# Nanobody changes at the interface with ribosomal protein bS20

The target is small ribosomal subunit protein bS20 from Bacteria candidate phyla.

Target sequence: MPITSSAKKRIRRDSRRRILNARVRTALKQVLKTAQRNPSADKLKAAQKALDKAARSRLIHPNRAARLKSQLAKKGKLAPKGA

Starting nanobody, numbered sequentially rather than by an antibody scheme: EVQLVESGGGLVQAGGSLRLSCAASGFTSDFYLNTWYRQAPGKEREWVAAIILSVLTYYADSVKGRFTISRDNSKNTVYLQMNSLKPEDTAVYYCNVIVIPPGRGPRDYWGQGTQVTVSS

Predicted complex (target, then binder):
């Protein structure tokens, strides 16, 4: 049975959204990895901001975002000041 | 409706510098991943540099140390400072942005491209 014009459009849209979701999740992973490996005030703030935004858009569950933010806050207390 | 406008391209001699700009309008998202790509004639589009949330920067190995990406949030504009330009940097440079609107999935946008030509 051939795919209808509406089904083809939906399939292309869903594939595009899947690709963009993957790019954002990859960027989020890089932000988190950078903040964990080389903590600084700017990197920790950017990571927390990224987690909040991802939770607001439902890219990740809010409970997971809260847990990861707590883990980052612990790293911020252990990070050297100024660097 | 989001629109991206690239500018700052042109003809420059090897060893010279250019600063590309990518001005965005029509959105108010708090999350953005800004990426510069380039495409030389007959070649595939390649990734050049990215900036995440105005803070974290990443570069392709071929431009590391020569190019600097930055963002001015007040002007909603991303820059690519290109120093020590080489003829192999000749390409059309494209700006891409990914945003995450509140309560929606990610969306991306592309500019029209700006030509950079580096003569030997």
């Amino acid at each position: 049975m051939p795919i209808t014009s509406s089904a083809k459009k939906r399939i292309r849209r869903d594939s595009r959204r899947r690709i963009l979701n993957a790019r954002v999740r990859t960027a989020l992973k890089q932000v988190l990895k950078t903040a964990q490996r080389n903590p600084s005030a700017d990197k920790l703030k950017a990571a927390q901001k990224a987690l909040d935004k991802a939770a607001r858009s439902r890219l990740i569950h809010p409970n997971r975002a809260a847990r990861l933010k707590s883990q980052l806050a612990k790293k911020g207390k252990l990070a050297p000041k100024g660097a | 409706e989001v629109q991206l406008v690239e500018s700052g391209g042109g003809l420059v001699q090897a060893g010279g510098s250019l600063r590309l700009s990518c001005a965005a309008s029509g959105f108010t998202s708090d999350f953005y991943l800004n990426t510069w790509y380039r495409q030389a004639p007959g070649k595939e589009r390649e990734w050049v540099a990215a900036i995440i949330l105005s803070v974290l920067t990443y570069y392709a190995d071929s431009v590391k140390g020569r190019f600097t990406i930055s963002r001015d949030n007040s002007k909603n504009t991303v820059y690519l400072q290109m120093n020590s330009l080489k003829p192999e940097d000749t390409a059309v440079y494209y700006c891409n942005v990914i945003v995450i609107p509140p309560g929606r999935g990610p969306r991306d946008y592309w500019g029209q491209g700006t030509q950079v030509t580096v003569s030997s």

All structures and binding outcomes here are computed predictions, not laboratory measurements.

## Step 1: F31Y/T35K/L53I/P102G

Problem: Binder Phe31 and Leu53 rest against target Lys53 and Ala50, respectively. Binder Thr35 grazes target Arg23, while Pro102 has no steady partner. What happens to binding with F31Y/T35K/L53I/P102G?

Solution: Predicted binding deteriorates sharply, so the starting sequence remains the working design. No reliable pose emerges to show which change is responsible.

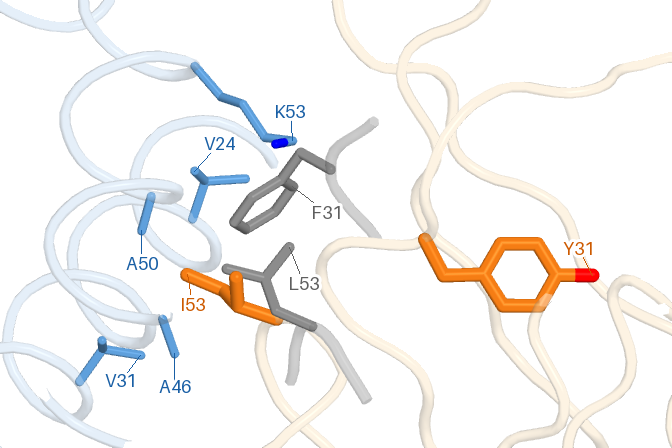
L53I and F31Y overlaid on the earlier pose near target Ala50 and Lys53, with old side chains gray, new ones orange and target residues blue. Each close-up shows one of several predicted models, with close polar atoms joined by dashes; the text follows the consensus of the predictions, so the two can differ.

## Step 2: I98Y

Problem: In CDR3, Ile98 lies against target Leu20 and Arg23. Does I98Y reduce affinity?

Solution: Yes, predicted affinity falls steeply, and the change is dropped. The binder cannot be placed confidently, perhaps because tyrosine is too bulky to fit against this helix.

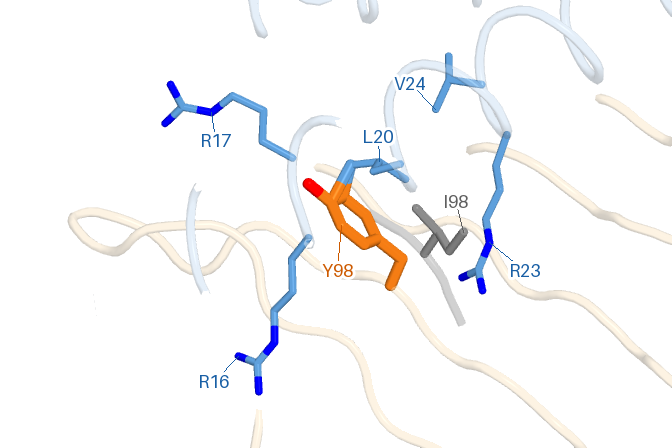
I98Y beside target Leu20, Arg23 and Val24.

## Step 3: Y58T/I98Y/D108M

Problem: Binder Tyr58 brushes target Gln30, Val31 and Thr34. Binder Ile98 and Asp108 both meet target Leu20 and Arg23, with Asp108 forming a salt bridge. Weaker or stronger: the binder with Y58T/I98Y/D108M?

Solution: Weaker, by prediction, and nothing is kept. The pose is uncertain; I98Y, already harmful alone, is a likely contributor.

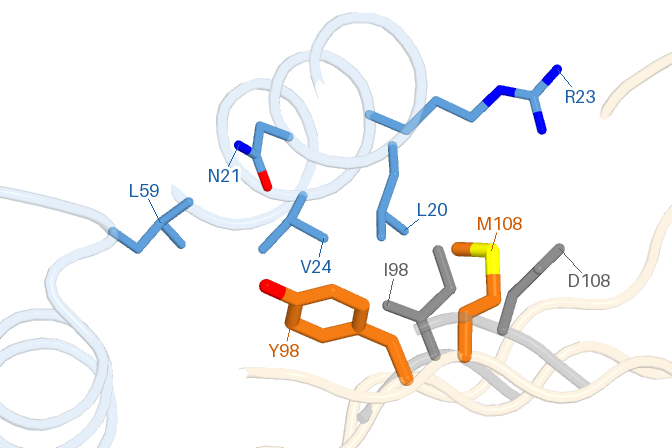
I98Y and D108M near target Leu20 and Arg23.

## Step 4: L53F/I98H/I100L/P106Y

Problem: Binder Leu53 touches target Ala50, while CDR3's Ile98, Ile100 and Pro106 together cover target Leu20, Asn21, Arg23, Val24 and Ser57. Is binding preserved in the L53F/I98H/I100L/P106Y variant?

Solution: No, predicted binding is greatly reduced, and the set is discarded. The new aromatic rings may crowd the interface, though no dependable pose confirms this.

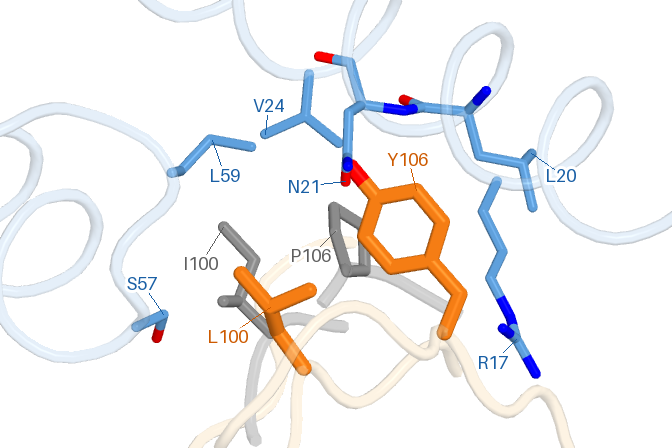
P106Y and I100L near target Asn21, Val24 and Ser57.

## Step 5: L56T

Problem: In CDR2, Leu56 sits against target Val31. How should L56T rank against the working design?

Solution: Above it in predicted binding, so L56T is carried forward. Thr56 touches target Val31 and Thr34, and binder Ile100 gains target Lys53. A small, partly polar side chain plausibly suits this mixed surface.

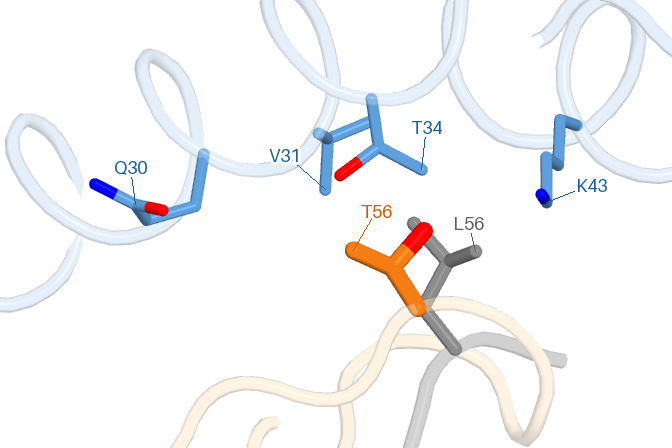
L56T beside target Val31 and Thr34.

## Step 6: D30I/L33W/Y58N/D108N

Problem: Binder Asp30 hydrogen-bonds to target Lys49 and pairs with Lys53, while binder Asp108 pairs with target Arg16 and Arg23. Binder Leu33 and Tyr58 touch target Ala27 and Gln30, respectively. What happens to binding with D30I/L33W/Y58N/D108N?

Solution: Predicted binding deteriorates, and the working design stands. Trp33 adds target Val24 and Asn58 hydrogen-bonds to target Gln30, but Ile30 and Asn108 form no salt bridges. Losing negative charge against this basic target may outweigh the gains.

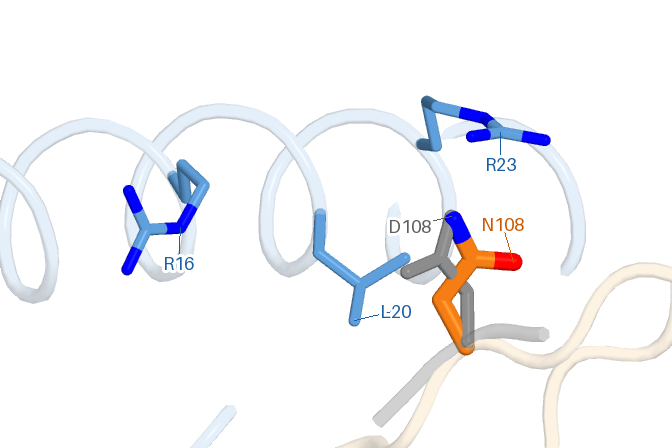
D108N beside target Arg16, Leu20 and Arg23.

## Step 7: D108E

Problem: Binder Asp108 touches target Leu20 as well as bridging to Arg16 and Arg23. Does D108E reduce affinity?

Solution: Yes, modelled affinity decreases, so aspartate stays. Glu108 keeps the same partners, while binder Ile100 gains target Val24 and binder Val55 loses target Lys43. These contacts do not explain the decline.

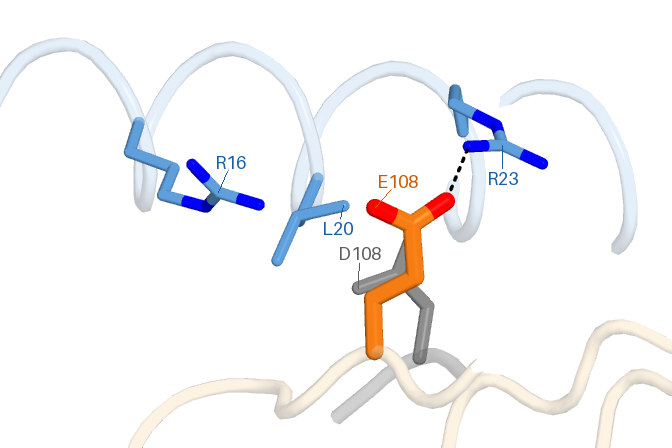
D108E beside target Arg16, Leu20 and Arg23.

## Step 8: T56Y/Y58L/I100D/D108L

Problem: Binder Thr56 and Tyr58 cover target Gln30, Val31 and Thr34. Binder Ile100 meets target Lys53, and Asp108 holds its salt bridges. Weaker or stronger: the binder with T56Y/Y58L/I100D/D108L?

Solution: Much weaker in the prediction, with no trustworthy pose, so none is retained. Removing the acid at 108 and charging nonpolar position 100 are both possible causes.

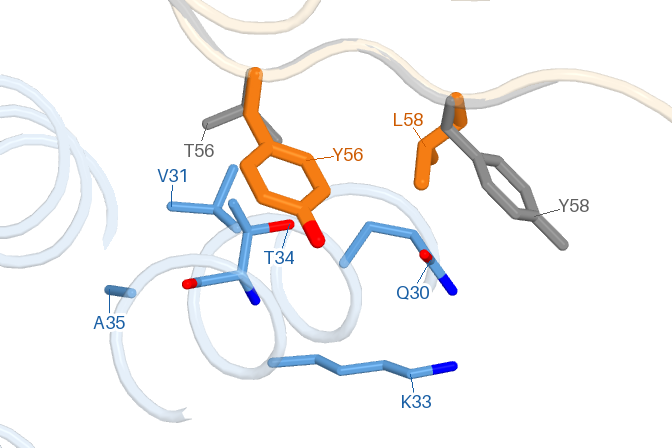
T56Y and Y58L overlaid on the earlier pose near target Gln30, Val31 and Thr34.

## Step 9: L53V

Problem: In CDR2, Leu53 lies across target Ala46, Lys49 and Ala50. Is binding preserved with L53V?

Solution: It is predicted to be preserved and improved, and L53V joins the working design. Val53 keeps both alanines. Binder Tyr32 gains target Val24, Ala50 and Lys53, while binder Phe31 leaves that lysine. The shorter side chain may let Tyr32 settle against the helices.

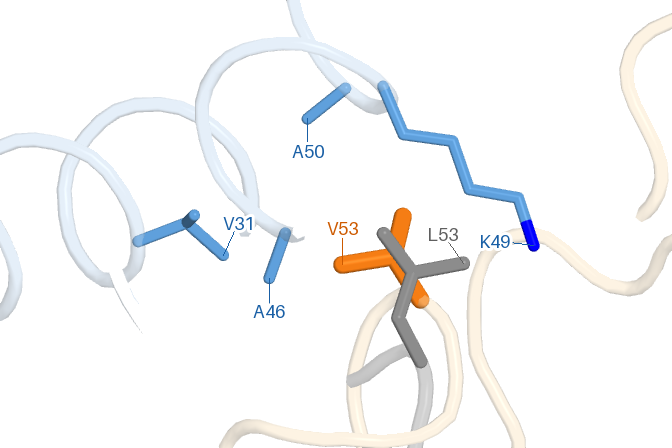
L53V beside target Ala46, Lys49 and Ala50.

## Step 10: I100L

Problem: Binder Ile100 now contacts target Val24 and Ser57. Where should I100L rank against the working design?

Solution: About level in predicted binding, so isoleucine stays. Leu100 touches target Lys53, Ala54 and Ser57, apparently trading one patch for a comparable one.

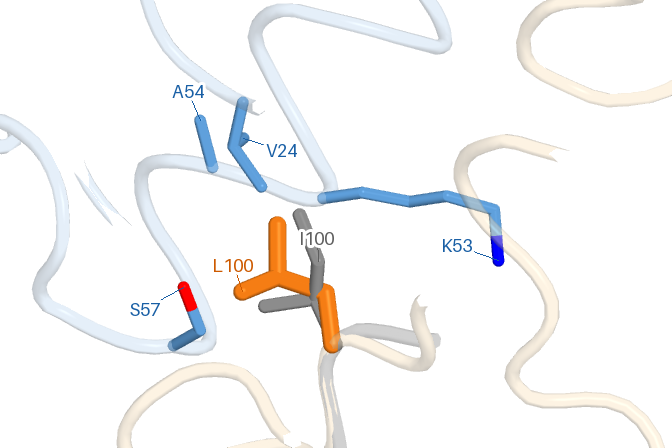
I100L among target Val24, Lys53, Ala54 and Ser57.

## Step 11: T56L/Y58N/I100L/D108E

Problem: Binder Thr56 and Tyr58 cover target Gln30, Val31 and Thr34, while binder Ile100 and Asp108 engage target Val24, Ser57, Leu20 and Arg23. What happens to binding with T56L/Y58N/I100L/D108E?

Solution: Predicted binding improves, and all four changes are adopted. Leu56 reaches target Val31, Lys43, Ala46 and Ala47, and Leu100 meets target Ala54, Ser57 and Leu59. Glu108 keeps the salt bridge to target Arg23, while Asn58 makes only glancing contact.

Broader nonpolar packing may help, but no change can be credited alone. Earlier steps favored Thr56 and Asp108, so context seems to matter.

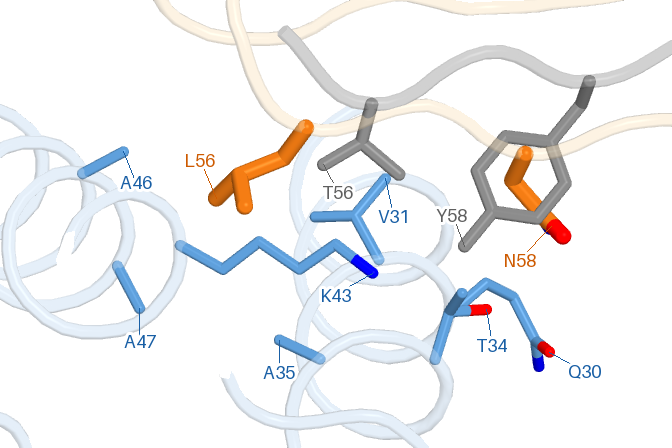
T56L and Y58N near target Val31, Thr34 and Ala46.

## Step 12: S54G/I98V/P106G

Problem: Binder Ser54 has no steady partner. Binder Ile98 and Pro106 both touch target Leu20 and Val24, and the proline also reaches target Asn21 and Leu59. Does S54G/I98V/P106G reduce affinity?

Solution: No, computed affinity increases, and the set is kept. Val98 retains target Val24, while binder Gly106 and Arg104 gain backbone hydrogen bonds to target Asn21 and Ser57, respectively. A slimmer, more flexible CDR3 may fit more closely, though the changes are not tested separately.

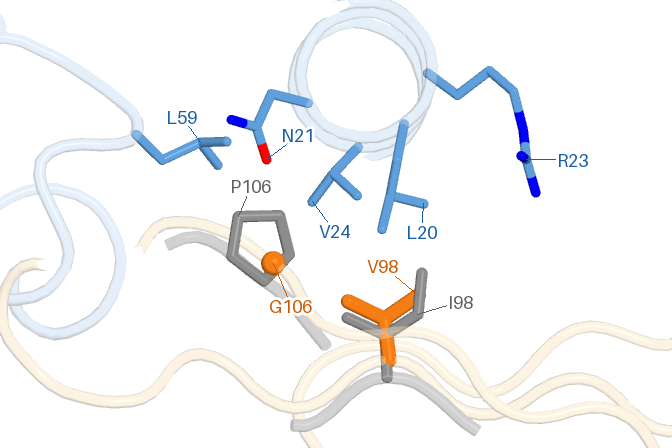
P106G and I98V near target Leu20, Asn21 and Val24.

## Step 13: D30G/L33V/I52A/R104F

Problem: Binder Asp30 pairs with target Lys53, and binder Arg104 bonds to target Ser57. Binder Leu33 and Ile52 cover target Val24, Ala27, Leu28 and Val31. Weaker or stronger: the binder with D30G/L33V/I52A/R104F?

Solution: Far weaker, as modelled, and the set is rejected. No convincing pose forms; the shortened side chains may give up both hydrophobic packing and a salt bridge.

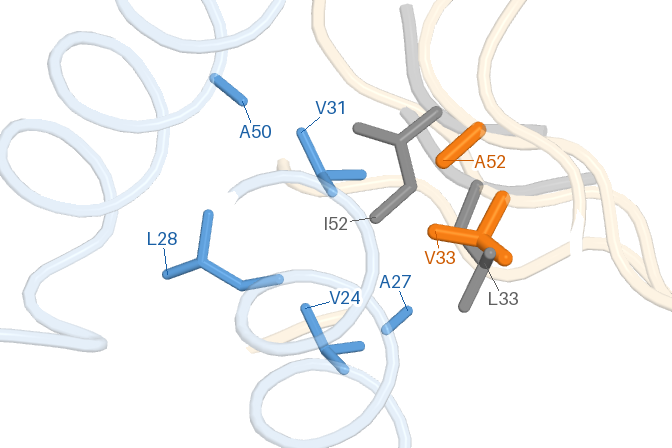
I52A and L33V near target Ala27, Leu28 and Val31.

## Step 14: L56M/N96K/G105L/E108F

Problem: Binder Leu56 spans target Val31, Lys43, Ala46 and Ala47, and binder Gly105 bonds to the backbone of target Ser57. Target Arg23 pairs with binder Glu108 and skims binder Asn96. Is binding preserved with L56M/N96K/G105L/E108F?

Solution: No, predicted binding drops heavily, and the working design stands. The pose is unresolved, but adding lysine while removing the acid near target Arg23 could cause repulsion.

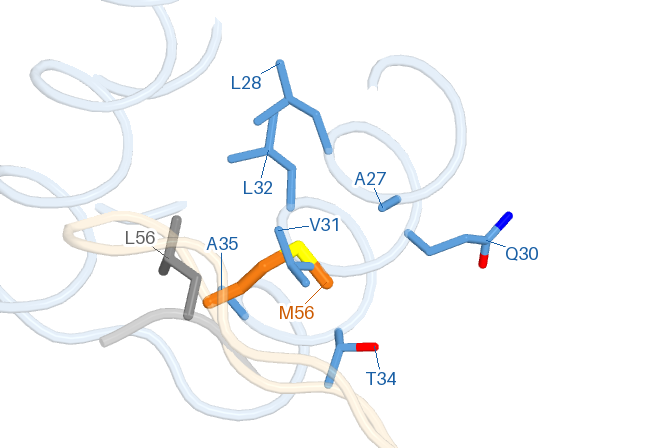
L56M overlaid on the earlier pose near target Val31 and Thr34.

## Step 15: Y32S/L56K/L100M/P102L

Problem: Binder Tyr32 touches target Val24 and Lys53 and hydrogen-bonds to the Ala50 backbone. Binder Leu56 contacts target Val31 and the Ala46 patch, Leu100 meets target Ala54 and Ser57, and Pro102 grazes target Arg56 and Ser57. How should Y32S/L56K/L100M/P102L rank?

Solution: Far below the working design in predicted binding, so it is set aside. The pose shifts: Met100 and Leu102 find packing partners, but Ser32 and Lys56 largely disengage, and binder residues 103–105 lose their backbone bonds. Those losses probably dominate.

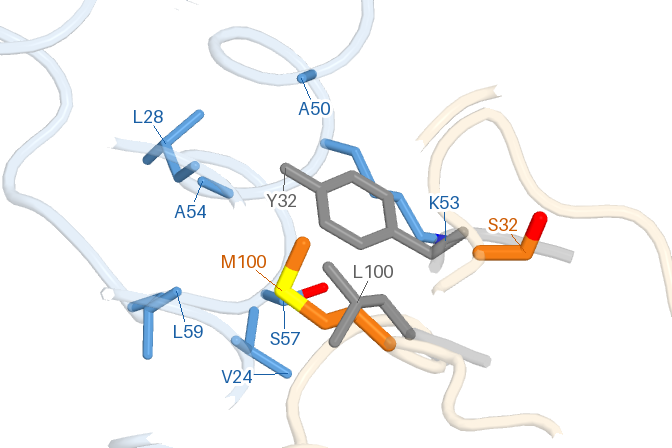
L100M and Y32S near target Val24, Ala50 and Ser57.

## Step 16: Y32E/L100R/E108Y

Problem: Binder Tyr32 and Leu100 cover target Val24, Ala50, Lys53, Ala54 and Ser57, while binder Glu108 pairs with target Arg23. What happens to binding with Y32E/L100R/E108Y?

Solution: Binding is expected to deteriorate severely, and nothing is adopted. With no credible pose, charges at packing positions and the missing salt bridge are only suspects.

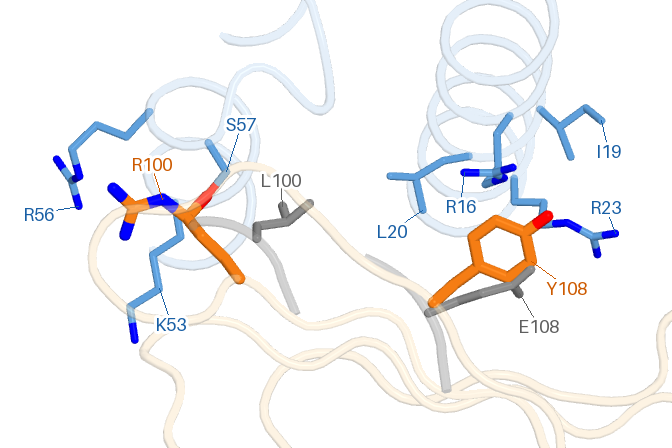
L100R and E108Y near target Arg23, Lys53 and Ser57.

## Step 17: P101R

Problem: In CDR3, Pro101 lightly brushes target Ser57. Does P101R reduce affinity?

Solution: No, predicted affinity holds about steady, and proline stays. Arg101 is equally peripheral, which probably explains the tolerance, although binder Leu100 gains target Lys53.

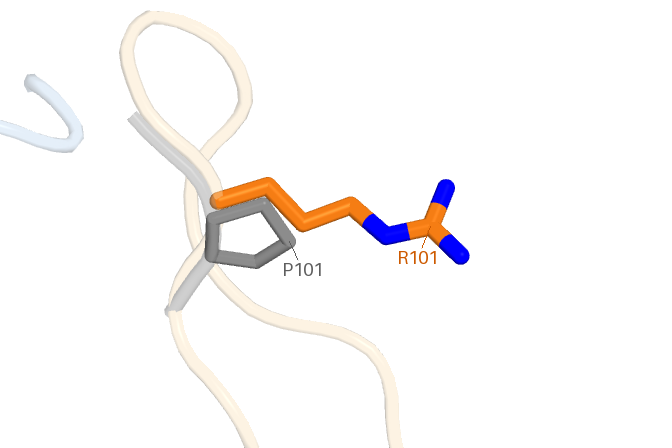
P101R, with no target residue close enough to draw.

## Step 18: L100F/P101L/G103S/R107S

Problem: Binder Leu100 meets target Ala54 and Ser57, and binder Pro101 grazes that serine. Binder Gly103 bonds to the backbone of target Arg56, while binder Arg107 sits near like-charged target Arg17. Weaker or stronger: the binder with L100F/P101L/G103S/R107S?

Solution: Much weaker, by prediction, and the set is dropped. Phe100 contacts target Val24, Ser57 and Leu59, but Ser103 loses the backbone bond and binder Tyr32 leaves target Val24 and Ala50. These losses may outweigh any relief of repulsion.

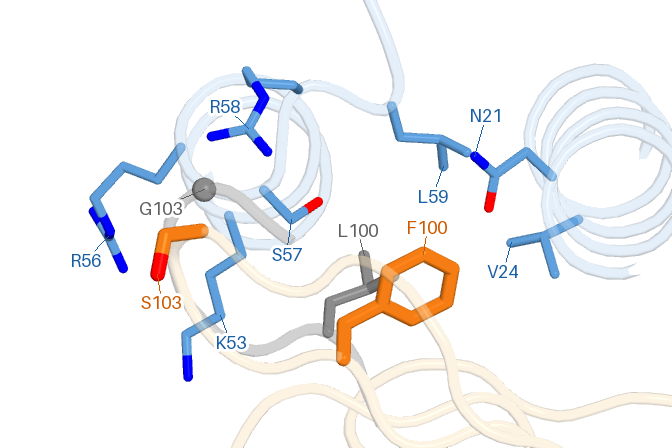
L100F and G103S near target Val24, Arg56 and Ser57.

## What this target wants from a binder

The best design comes from step 12 and is predicted to bind far better than the start, with a confidently modelled interface. It carries L53V/S54G/Y58N/I98V/I100L/P106G/D108E.

Final sequence: EVQLVESGGGLVQAGGSLRLSCAASGFTSDFYLNTWYRQAPGKEREWVAAIIVGVLTNYADSVKGRFTISRDNSKNTVYLQMNSLKPEDTAVYYCNVVVLPPGRGGREYWGQGTQVTVSS

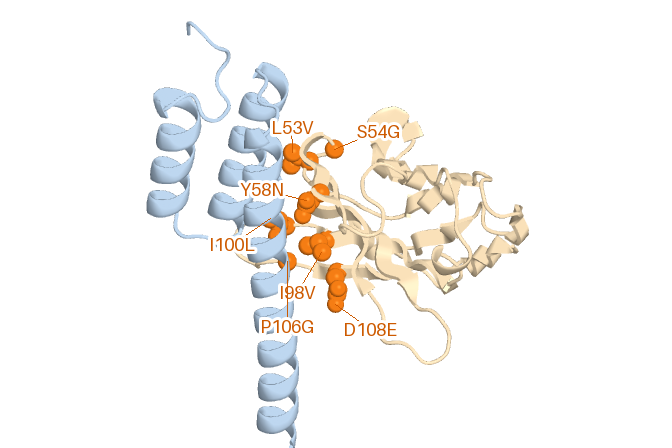
The final complex, with the target pale blue, the binder pale orange and side chains that differ from the start as orange spheres.

The predictions favor small to medium aliphatic side chains against the target's helices. Binder Leu33, Ile52 and Val98 cover the target face from Val24 to Val31, while binder Val53, Val55, Leu56 and Leu100 line the alanine-rich helix. Binder Tyr32 spans both, supplying a ring and a hydrogen bond.

Around this core, they favor acids at binder positions 30 and 108, facing target Lys53 and Arg23. Binder Tyr37 and Asn58 add hydrogen bonds to target Arg23 and Thr34, and a glycine-rich CDR3 offers its backbone to target Asn21, Arg56 and Ser57.

The clearest change to avoid is tyrosine at binder position 98. On evidence from combined changes only, the predictions also disfavor removing the acids, replacing Tyr32 or the CDR3 glycines, trimming Leu33 and Ile52, and putting charges at packing positions.